Designing a minibinder against a histidine phosphatase family protein

A tyrosine on a loop marks this site on a histidine phosphatase family protein from a Lentisphaerota bacterium. Nearby lie hydrophobic strand residues and acidic loops. The structures and binding outcomes that follow all come from computation, and none has been measured.

Target sequence, possibly a single domain: MKTLILQRHAKAEKDGDDDLCRPLTPVGLSDAAAQGEALRQLDVYPELILHSNAMRARQTAEIMAVKLELSQGYTIEDAELYNCDSCTLISIIRNLPDDVDSVLIVAHNPAVEIVADTLSLSGLGHFRPSEAAVCTFDISEWRSISQRSCTDNKFIAKSE

Starting binder, 64 residues: MTKEEIKKELAAIIRENADKSDMEKVAIGLRFIKEQYKDDPEAEKYKREFLRILHELIAEARNQ

Folding the sequences together gives this model.
């Protein structure tokens, strides 16, 4: 069984000079913490956390790791996730190591919501900042991931 | 294997695979952990404990 958590980064400050360096807003910090708490309540513990090299994705991943009581060593940066298209995100997922059974990916729209729709049992719709899908698949290899292999999905909406 | 023996093997795995990516180190180390507790009714408990140790070892190696 494989578990995939597709997490859109939390709300970030508006751009000044460098998009990569935009940090989370105070609301974004709070929302990232709430998402980590939601995963903890569901007893969903990733074995690996992958995030884009954008500050907003790194911060989201790090805050969620803290809430899950996971060390920052669980987080691995992957620059290919930065504003990638859905085909690239699917390729990254299919090339995940098969010895890892549970992965949290913190990345960007529209790729996150498109891939979640593609792989889940039913369409999950638009992801707002900080929103996520938790999907399980009856597979032993990430390369075999497909909608047909999806056995459960949960949408973790932003709390108002 | 004892807990201390598993920790020593994980450290050796990280050292022997120093040229590999962090993701490859996680995969190799996690395979070792899961093999030690295959068919153990408490396998998930031990996996979480040793996976935490594995990630700490990888992070320490990354910062050196």
């Amino acid at each position: 069984m494989k578990t995939l958590i597709l997490q859109r980064h939390a709300k970030a400050e508006k751009d000044g000079d460098d998009d990569l360096c935009r940090p989370l807003t105070p609301v974004g910090l709070s929302d990232a913490a709430a998402q980590g708490e939601a995963l903890r309540q569901l007893d969903v513990y990733p074995e690996l956390i992958l995030h884009s090299n954008a500050m907003r994705a790194r911060q989201t991943a790090e805050i969620m790791a803290v809430k899950l009581e996971l060390s920052q060593g669980y987080t691995i940066e992957d620059a290919e996730l930065y504003n990638c298209d859905s085909c690239t995100l699917i390729s990254i997922i299919r090339n995940l190591p098969d010895d890892v059974d549970s992965v949290l990916i913190v990345a960007h729209n529209p790729a996150v919501e498109i891939v979640a729709d593609t792989l889940s049992l039913s369409g999950l719709g638009h992801f707002r900042p900080s929103e996520a899908a938790v999907c399980t698949f009856d597979i032993s290899e990430w390369r075999s991931i497909s909608q047909r292999s999806c056995t459960d999905n949960k949408f973790i909406a932003k709390s108002e | 294997m004892t807990k201390e023996e598993i920790k020593k093997e994980l450290a050796a795995i990280i050292r022997e695979n120093a040229d590999k990516s962090d993701m490859e180190k996680v995969a190799i180390g996690l395979r070792f952990i899961k093999e030690q507790y295959k068919d153990d009714p408490e396998a998930e408990k031990y996996k979480r404990e040793f996976l935490r140790i594995l990630h700490e070892l990888i992070a320490e190696a990354r910062n050196q």

The tyrosine is target Y74, and the binder faces the site with helices 2 and 3. Mutations are always in the binder. Each mutant is made from, and compared with, the best design so far, called the parent sequence.

1. Problem: In helix 2, A27 rests on target P97 and R31 on target D99. In helix 3, K47 forms a salt bridge with target E47, and A59 grazes target G73. Which way does A27Q+R31Y+K47E+A59V push binding? Solution: Sharply downward, by prediction. No reliable complex emerges. Removing positive charge and adding an acid beside acidic loops is a plausible cause.

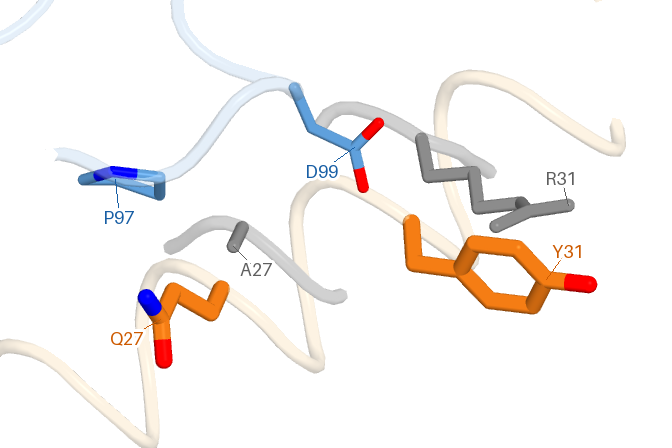
A27Q and R31Y near target P97 and D99, with old side chains gray, new ones orange and target residues blue. Dashes in these pictures mark polar contacts in a single prediction; the text follows the consensus of the predictions, so the two can differ.

2. Problem: In helix 3, I58 has no stable contact and A59 only grazes target G73. Is I58L+A59L a better binder than the parent sequence? Solution: Yes, it is predicted to be better, and it becomes the parent sequence. L58 still makes no lasting contact, but L59 lies against target Q72 and G73, and binder R62 gains hydrogen bonds to the backbone of target Q72 and T75. Together the leucines may seat this end of the helix more closely.

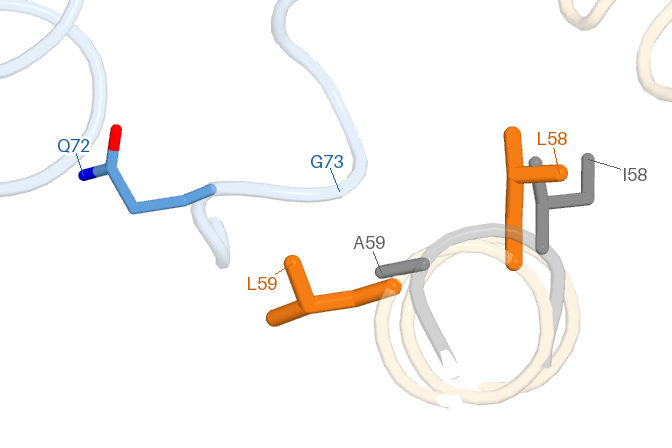
A59L and I58L near target Q72 and G73.

3. Problem: R31, K34 and K47 form salt bridges with the target's acids (D99, D101, E47), while R62 hydrogen-bonds to its backbone at Q72, G73 and T75. Is R31D+K34R+K47N+R62M harmful or helpful to the complex? Solution: Very harmful in the prediction, which finds no dependable arrangement. Aspartate probably repels target D99, and methionine cannot supply arginine's hydrogen bonds.

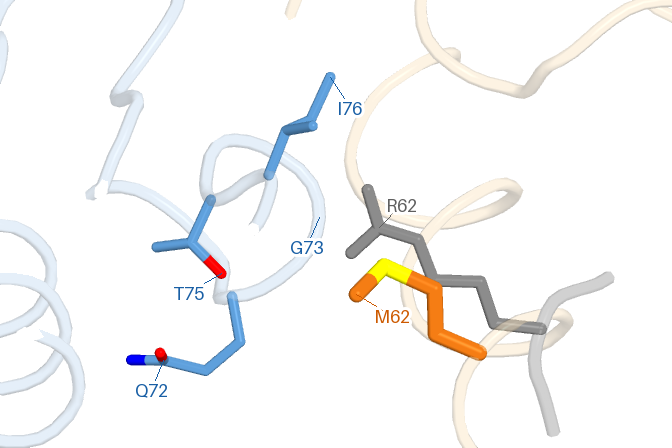
R62M overlaid on the earlier pose, near target Q72, G73, T75 and I76.

4. Problem: K3 in helix 1 and K25 in helix 2 make no lasting contact with the target. In which direction does K3D+K25I move binding? Solution: Predicted binding stays about where it is, and the parent sequence is kept. Neither new residue engages the target, which likely explains the tolerance.

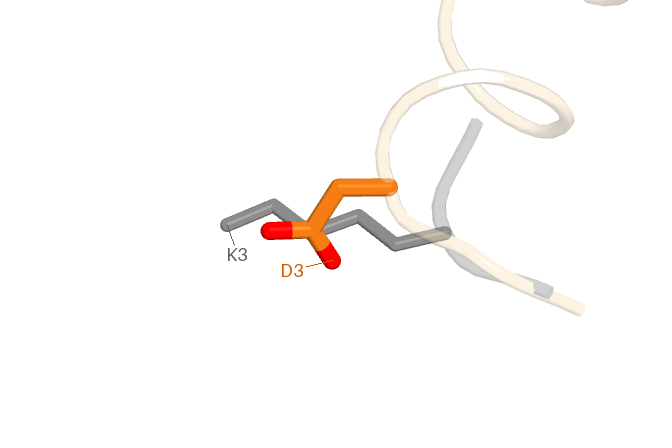
K3D, with no target residue close enough to draw.

5. Problem: E24 in helix 2 has no stable contact. H55 in helix 3 lies against target G73 and Y74 and hydrogen-bonds to the backbone of target E47 and G73. Does E24D+H55L bind better than the parent sequence? Solution: No, it is predicted to be much poorer. D24 stays uninvolved, and L55 touches target L48 and Y74. Leucine's side chain cannot hydrogen-bond, which may be costly in these surroundings; binder R31 also loses its salt bridge.

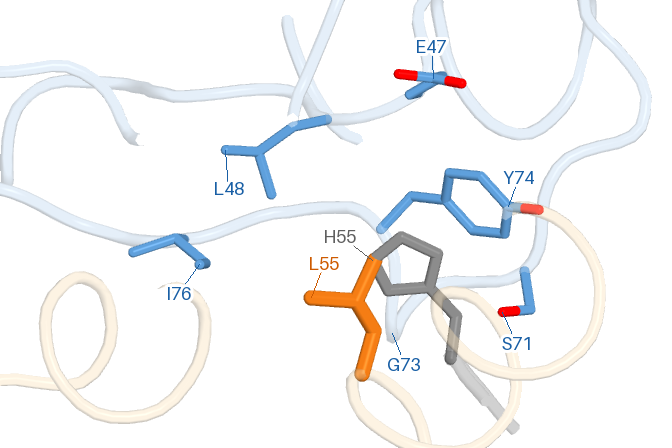
H55L near target E47, L48, S71, G73, Y74 and I76.

6. Problem: Along helix 3, R52 hydrogen-bonds to the backbone of target E69, E56 brushes target S71, L58 has no firm contact and R62 holds the target's loop backbone. Does R52Y+E56L+L58V+R62K harm or help the complex? Solution: The computed harm is large. The binder shifts, and of the new residues only Y52 keeps a contact, with target S71. Lysine's failure to take over at 62 suggests that charge alone is not enough there.

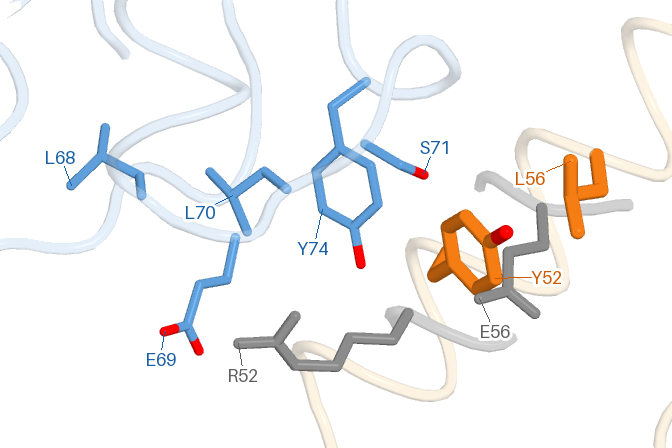
R52Y and E56L near target L68, E69, L70, S71 and Y74.

7. Problem: In helix 2, V26 just reaches target V100, and R31 pairs with target D99. Which way does V26R+R31E push binding? Solution: Steeply downward, as modelled, with no convincing complex. E31 would face a like charge, and R26 would bring bulk and charge to a hydrophobic patch; either could be responsible.

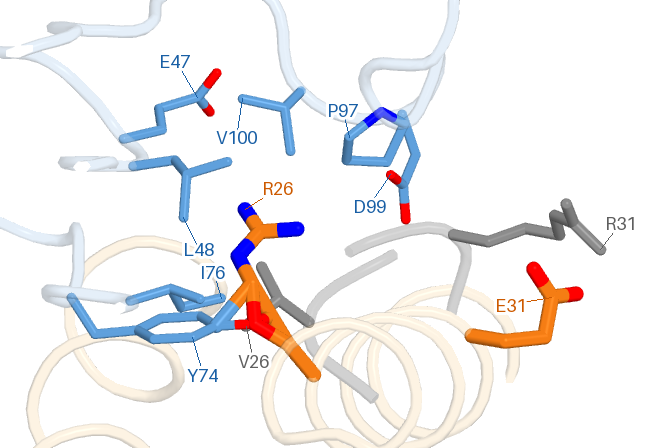
V26R and R31E near target E47, L48, Y74, I76, P97, D99 and V100.

8. Problem: L59 covers target Q72 and G73, and R62 bonds to the same loop's backbone. Is L59P+R62F an improvement on the parent sequence? Solution: No, far weaker binding is expected. The binder moves, and neither new residue holds the target. Proline may distort helix 3, and phenylalanine has no side-chain hydrogen-bond donor.

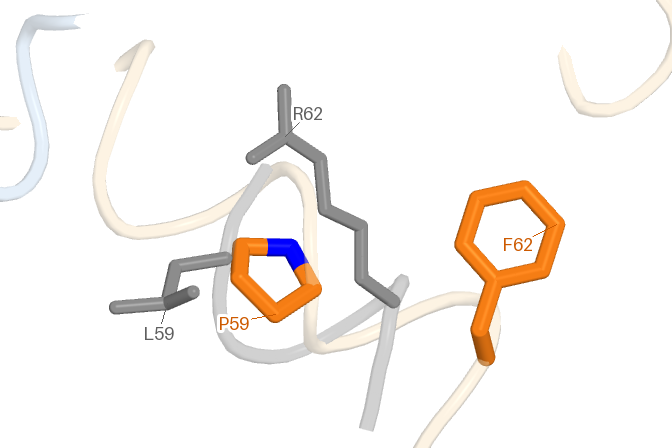
R62F and L59P, with the old binder overlaid on the new pose and no target residue close enough to draw.

9. Problem: M23 in helix 2 nestles among target L48, L50, L96 and P97, and A27 meets target P97. L51 in helix 3 lies on target E47 and Y74, and R62 holds the loop backbone. Is M23Y+A27S+L51P+R62I harmful or helpful? Solution: Strongly harmful, by prediction. Y23 and S27 gain hydrogen bonds to target D78 and D99, respectively, but P51 hardly reaches target Y74 and I62 lets go. A mid-helix proline and the missing arginine probably outweigh the gains.

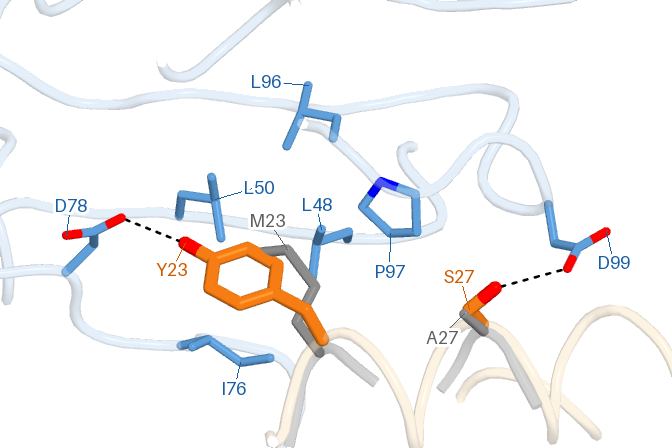
M23Y and A27S near target L48, L50, I76, D78, L96, P97 and D99.

10. Problem: In helix 3, R48 skims target Y45, and L51 rests on target E47 and Y74. Where does R48K+L51A send binding? Solution: Essentially nowhere in the prediction, so the parent sequence stays. K48 brushes target Y45 and Y74, and A51 only grazes target Y74. A large hydrophobic side chain seems dispensable at 51.

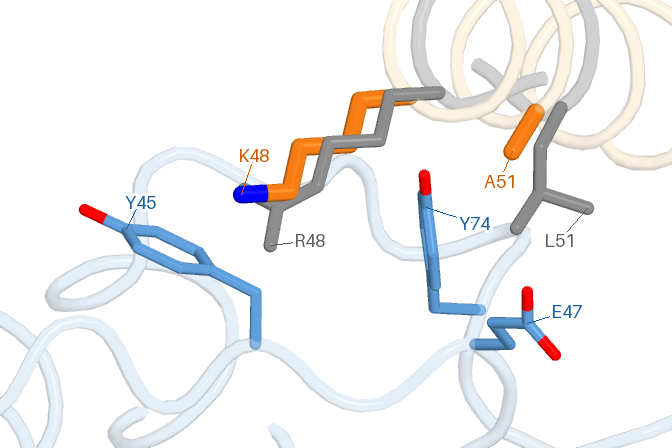
L51A and R48K near target Y45, E47 and Y74.

11. Problem: A27 sits on target P97, R48 skims target Y45, L51 meets target E47 and Y74, and L58 has no firm contact. Is A27E+R48Y+L51N+L58I better than the parent sequence? Solution: No, it is computed to be much poorer. Y48 loses touch, while N51 and I58 only brush the target. E27 keeps target P97 but brings negative charge close to target D99, a likely penalty.

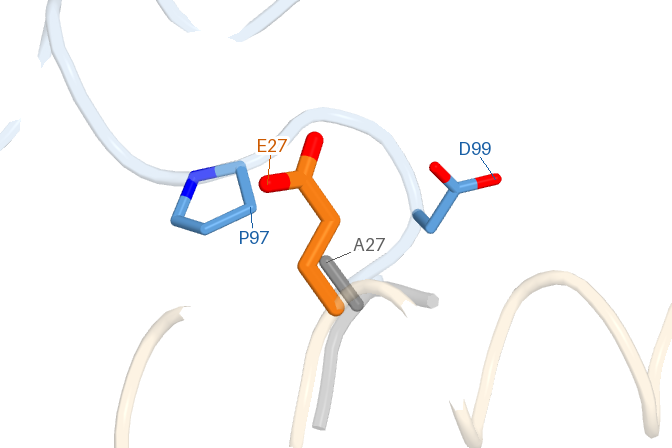
A27E near target P97 and D99.

12. Problem: A27 touches target P97, beside the salt bridge from R31 to target D99. Does A27Y+R31N hurt or help the complex? Solution: It is predicted to hurt badly. Y27 stays on target P97 and hydrogen-bonds to the backbone of target N95, but N31 scarcely reaches target D99. The new bond apparently cannot offset the lost charge pair, the added bulk, or both.

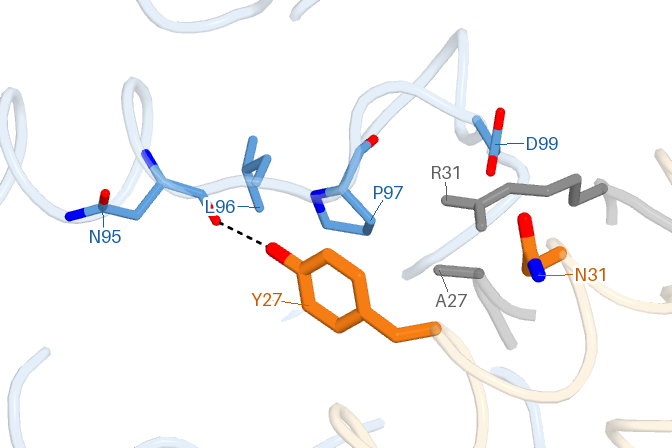
A27Y and R31N near target N95, L96, P97 and D99.

13. Problem: K34 in helix 2 binds target D101 and the backbone of target D99. L51 lies on target E47 and Y74, L58 has no firm contact, and R62 holds the loop backbone. Which way does K34H+L51R+L58Q+R62Y push binding? Solution: Far downward in the model, which settles on no trustworthy complex. Losing the long, charged side chains at 34 and 62 could explain it, though no mutation is isolated.

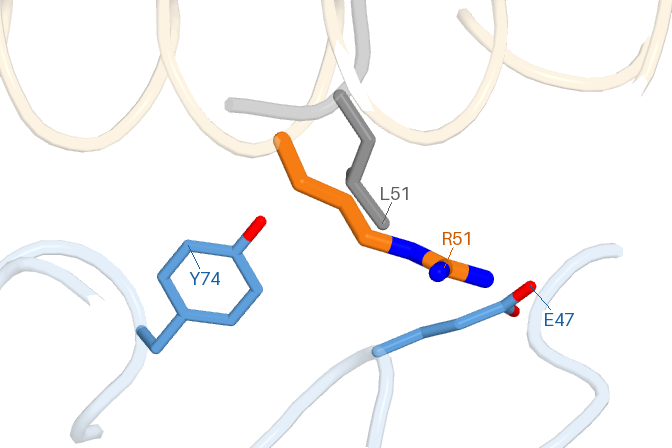
L51R overlaid on the earlier pose, near target E47 and Y74.

14. Problem: L58 makes no lasting contact, whereas R62 bonds to the backbone of target Q72, G73 and T75. Does L58S+R62Q outdo the parent sequence? Solution: No, predicted binding is much weaker. The binder shifts and neither new residue engages. Glutamine may lack arginine's reach, and serine may also weaken the helix.

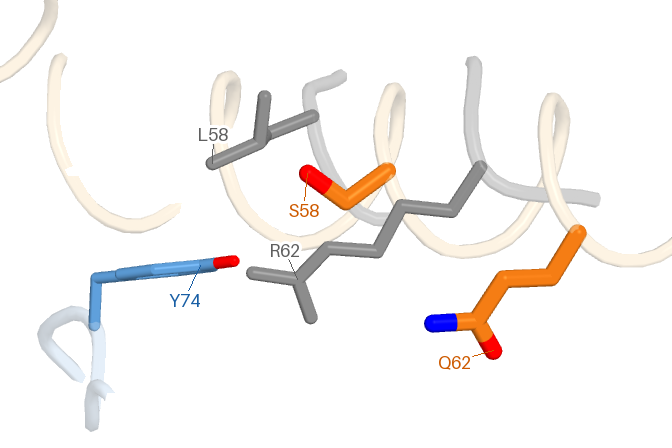
R62Q and L58S near target Y74, with the old binder overlaid on the new pose.

15. Problem: D22 in helix 2 touches target I76, and F50 in helix 3 has no stable contact. L51 lies on target E47 and Y74, and H55 bonds to the backbone of target E47 and G73. Is D22E+F50M+L51N+H55L harmful or helpful? Solution: Helpful, by prediction, and this becomes the parent sequence. E22 keeps target I76 and both touches and hydrogen-bonds to target Y74. N51 bonds to the backbone of target E47, L55 sits against target L70 and Y74, and M50 stays uninvolved. L51N and H55L each appeared in a poorer mutant, so context seems to matter: N51 may supply a backbone bond that H55 gives up, freeing leucine to help enclose the tyrosine.

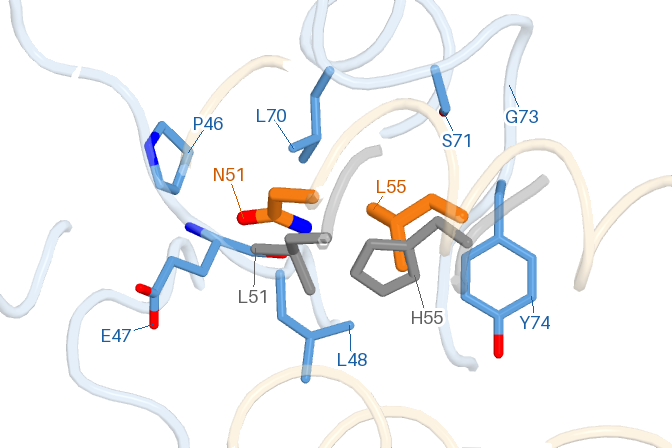
H55L and L51N near target P46, E47, L48, L70, S71, G73 and Y74.

16. Problem: R31 still pairs with target D99, and R52 now leans on target L70. In which direction does R31E+R52F move binding? Solution: Sharply downward, as computed, leaving no reliable complex. Charge reversal opposite target D99 is again a suspect, although F52 may contribute.

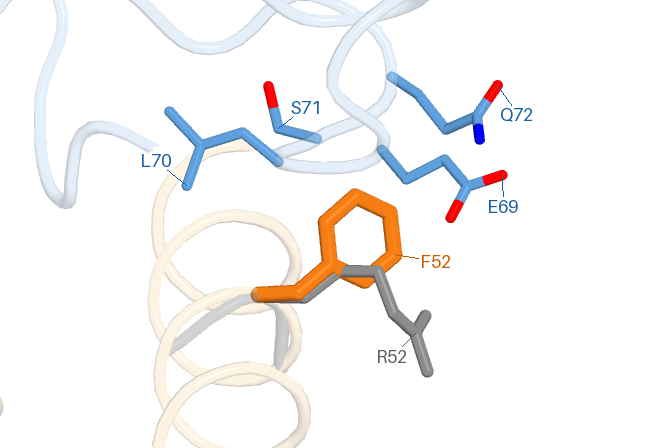
R52F overlaid on the earlier pose, near target E69, L70, S71 and Q72.

17. Problem: E22, L58 and R62 now all touch target Y74, R62 also bonds to the backbone of target T75, and A27 meets target P97. Is E22A+A27K+L58F+R62L better than the parent sequence? Solution: No, it is predicted to be far poorer, with no credible docking. Removing hydrogen bonds around the tyrosine is a likely cause, and larger residues at 27 and 58 may crowd the interface.

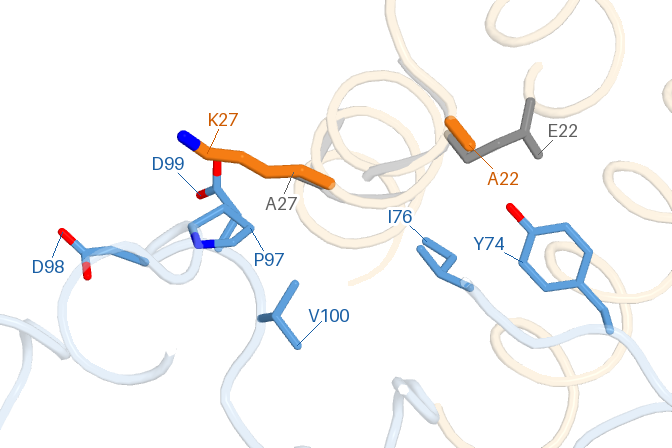
A27K and E22A overlaid on the earlier pose, near target Y74, I76, P97, D98, D99 and V100.

18. Problem: M23 contacts target L48, L50, I76 and P97, and V26 contacts target L48 and Y74. Does M23I+V26A harm or help the complex? Solution: Neither; the prediction is roughly neutral, and the parent sequence stays. I23 keeps all but target L48, which A26 still touches and binder L30 now reaches. The patch seems to accept different nonpolar shapes.

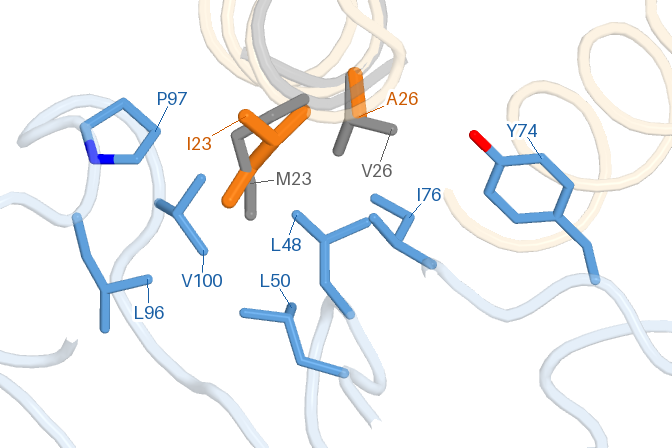
M23I and V26A near target L48, L50, Y74, I76, L96, P97 and V100.

The best design is mutant 15, carrying D22E+F50M+L51N+H55L+I58L+A59L. Its interface is modelled with confidence, and it is predicted to bind better than the starting binder.

Final sequence: MTKEEIKKELAAIIRENADKSEMEKVAIGLRFIKEQYKDDPEAEKYKREMNRILLELLLEARNQ

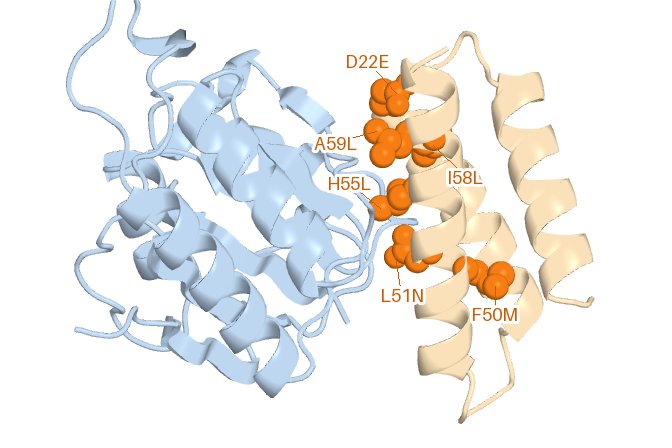
The final complex, with the target pale blue, the binder pale orange and side chains that differ from the start as orange spheres.

The predictions favor a binder that surrounds target Y74, with glutamate at 22 to hydrogen-bond to it and leucines at 55, 58 and 59 against it. Leucine at 55 does well in company that includes asparagine at 51, which bonds to the backbone of target E47. Nonpolar residues at binder positions 23, 26 and 30 cover the patch around target L48, L50, I76, P97 and V100, with a small alanine at 27.

They also favor positive side chains facing the target's acids, R31 opposite D99 and K34 opposite E47 and D101, and arginine at 62 to hold the target backbone at T75. Every mutant replacing binder A27, R31 or R62 is predicted to be far worse, though none changes one of them alone. On this evidence, avoid acids near target D99, prolines in helix 3 and the loss of either arginine.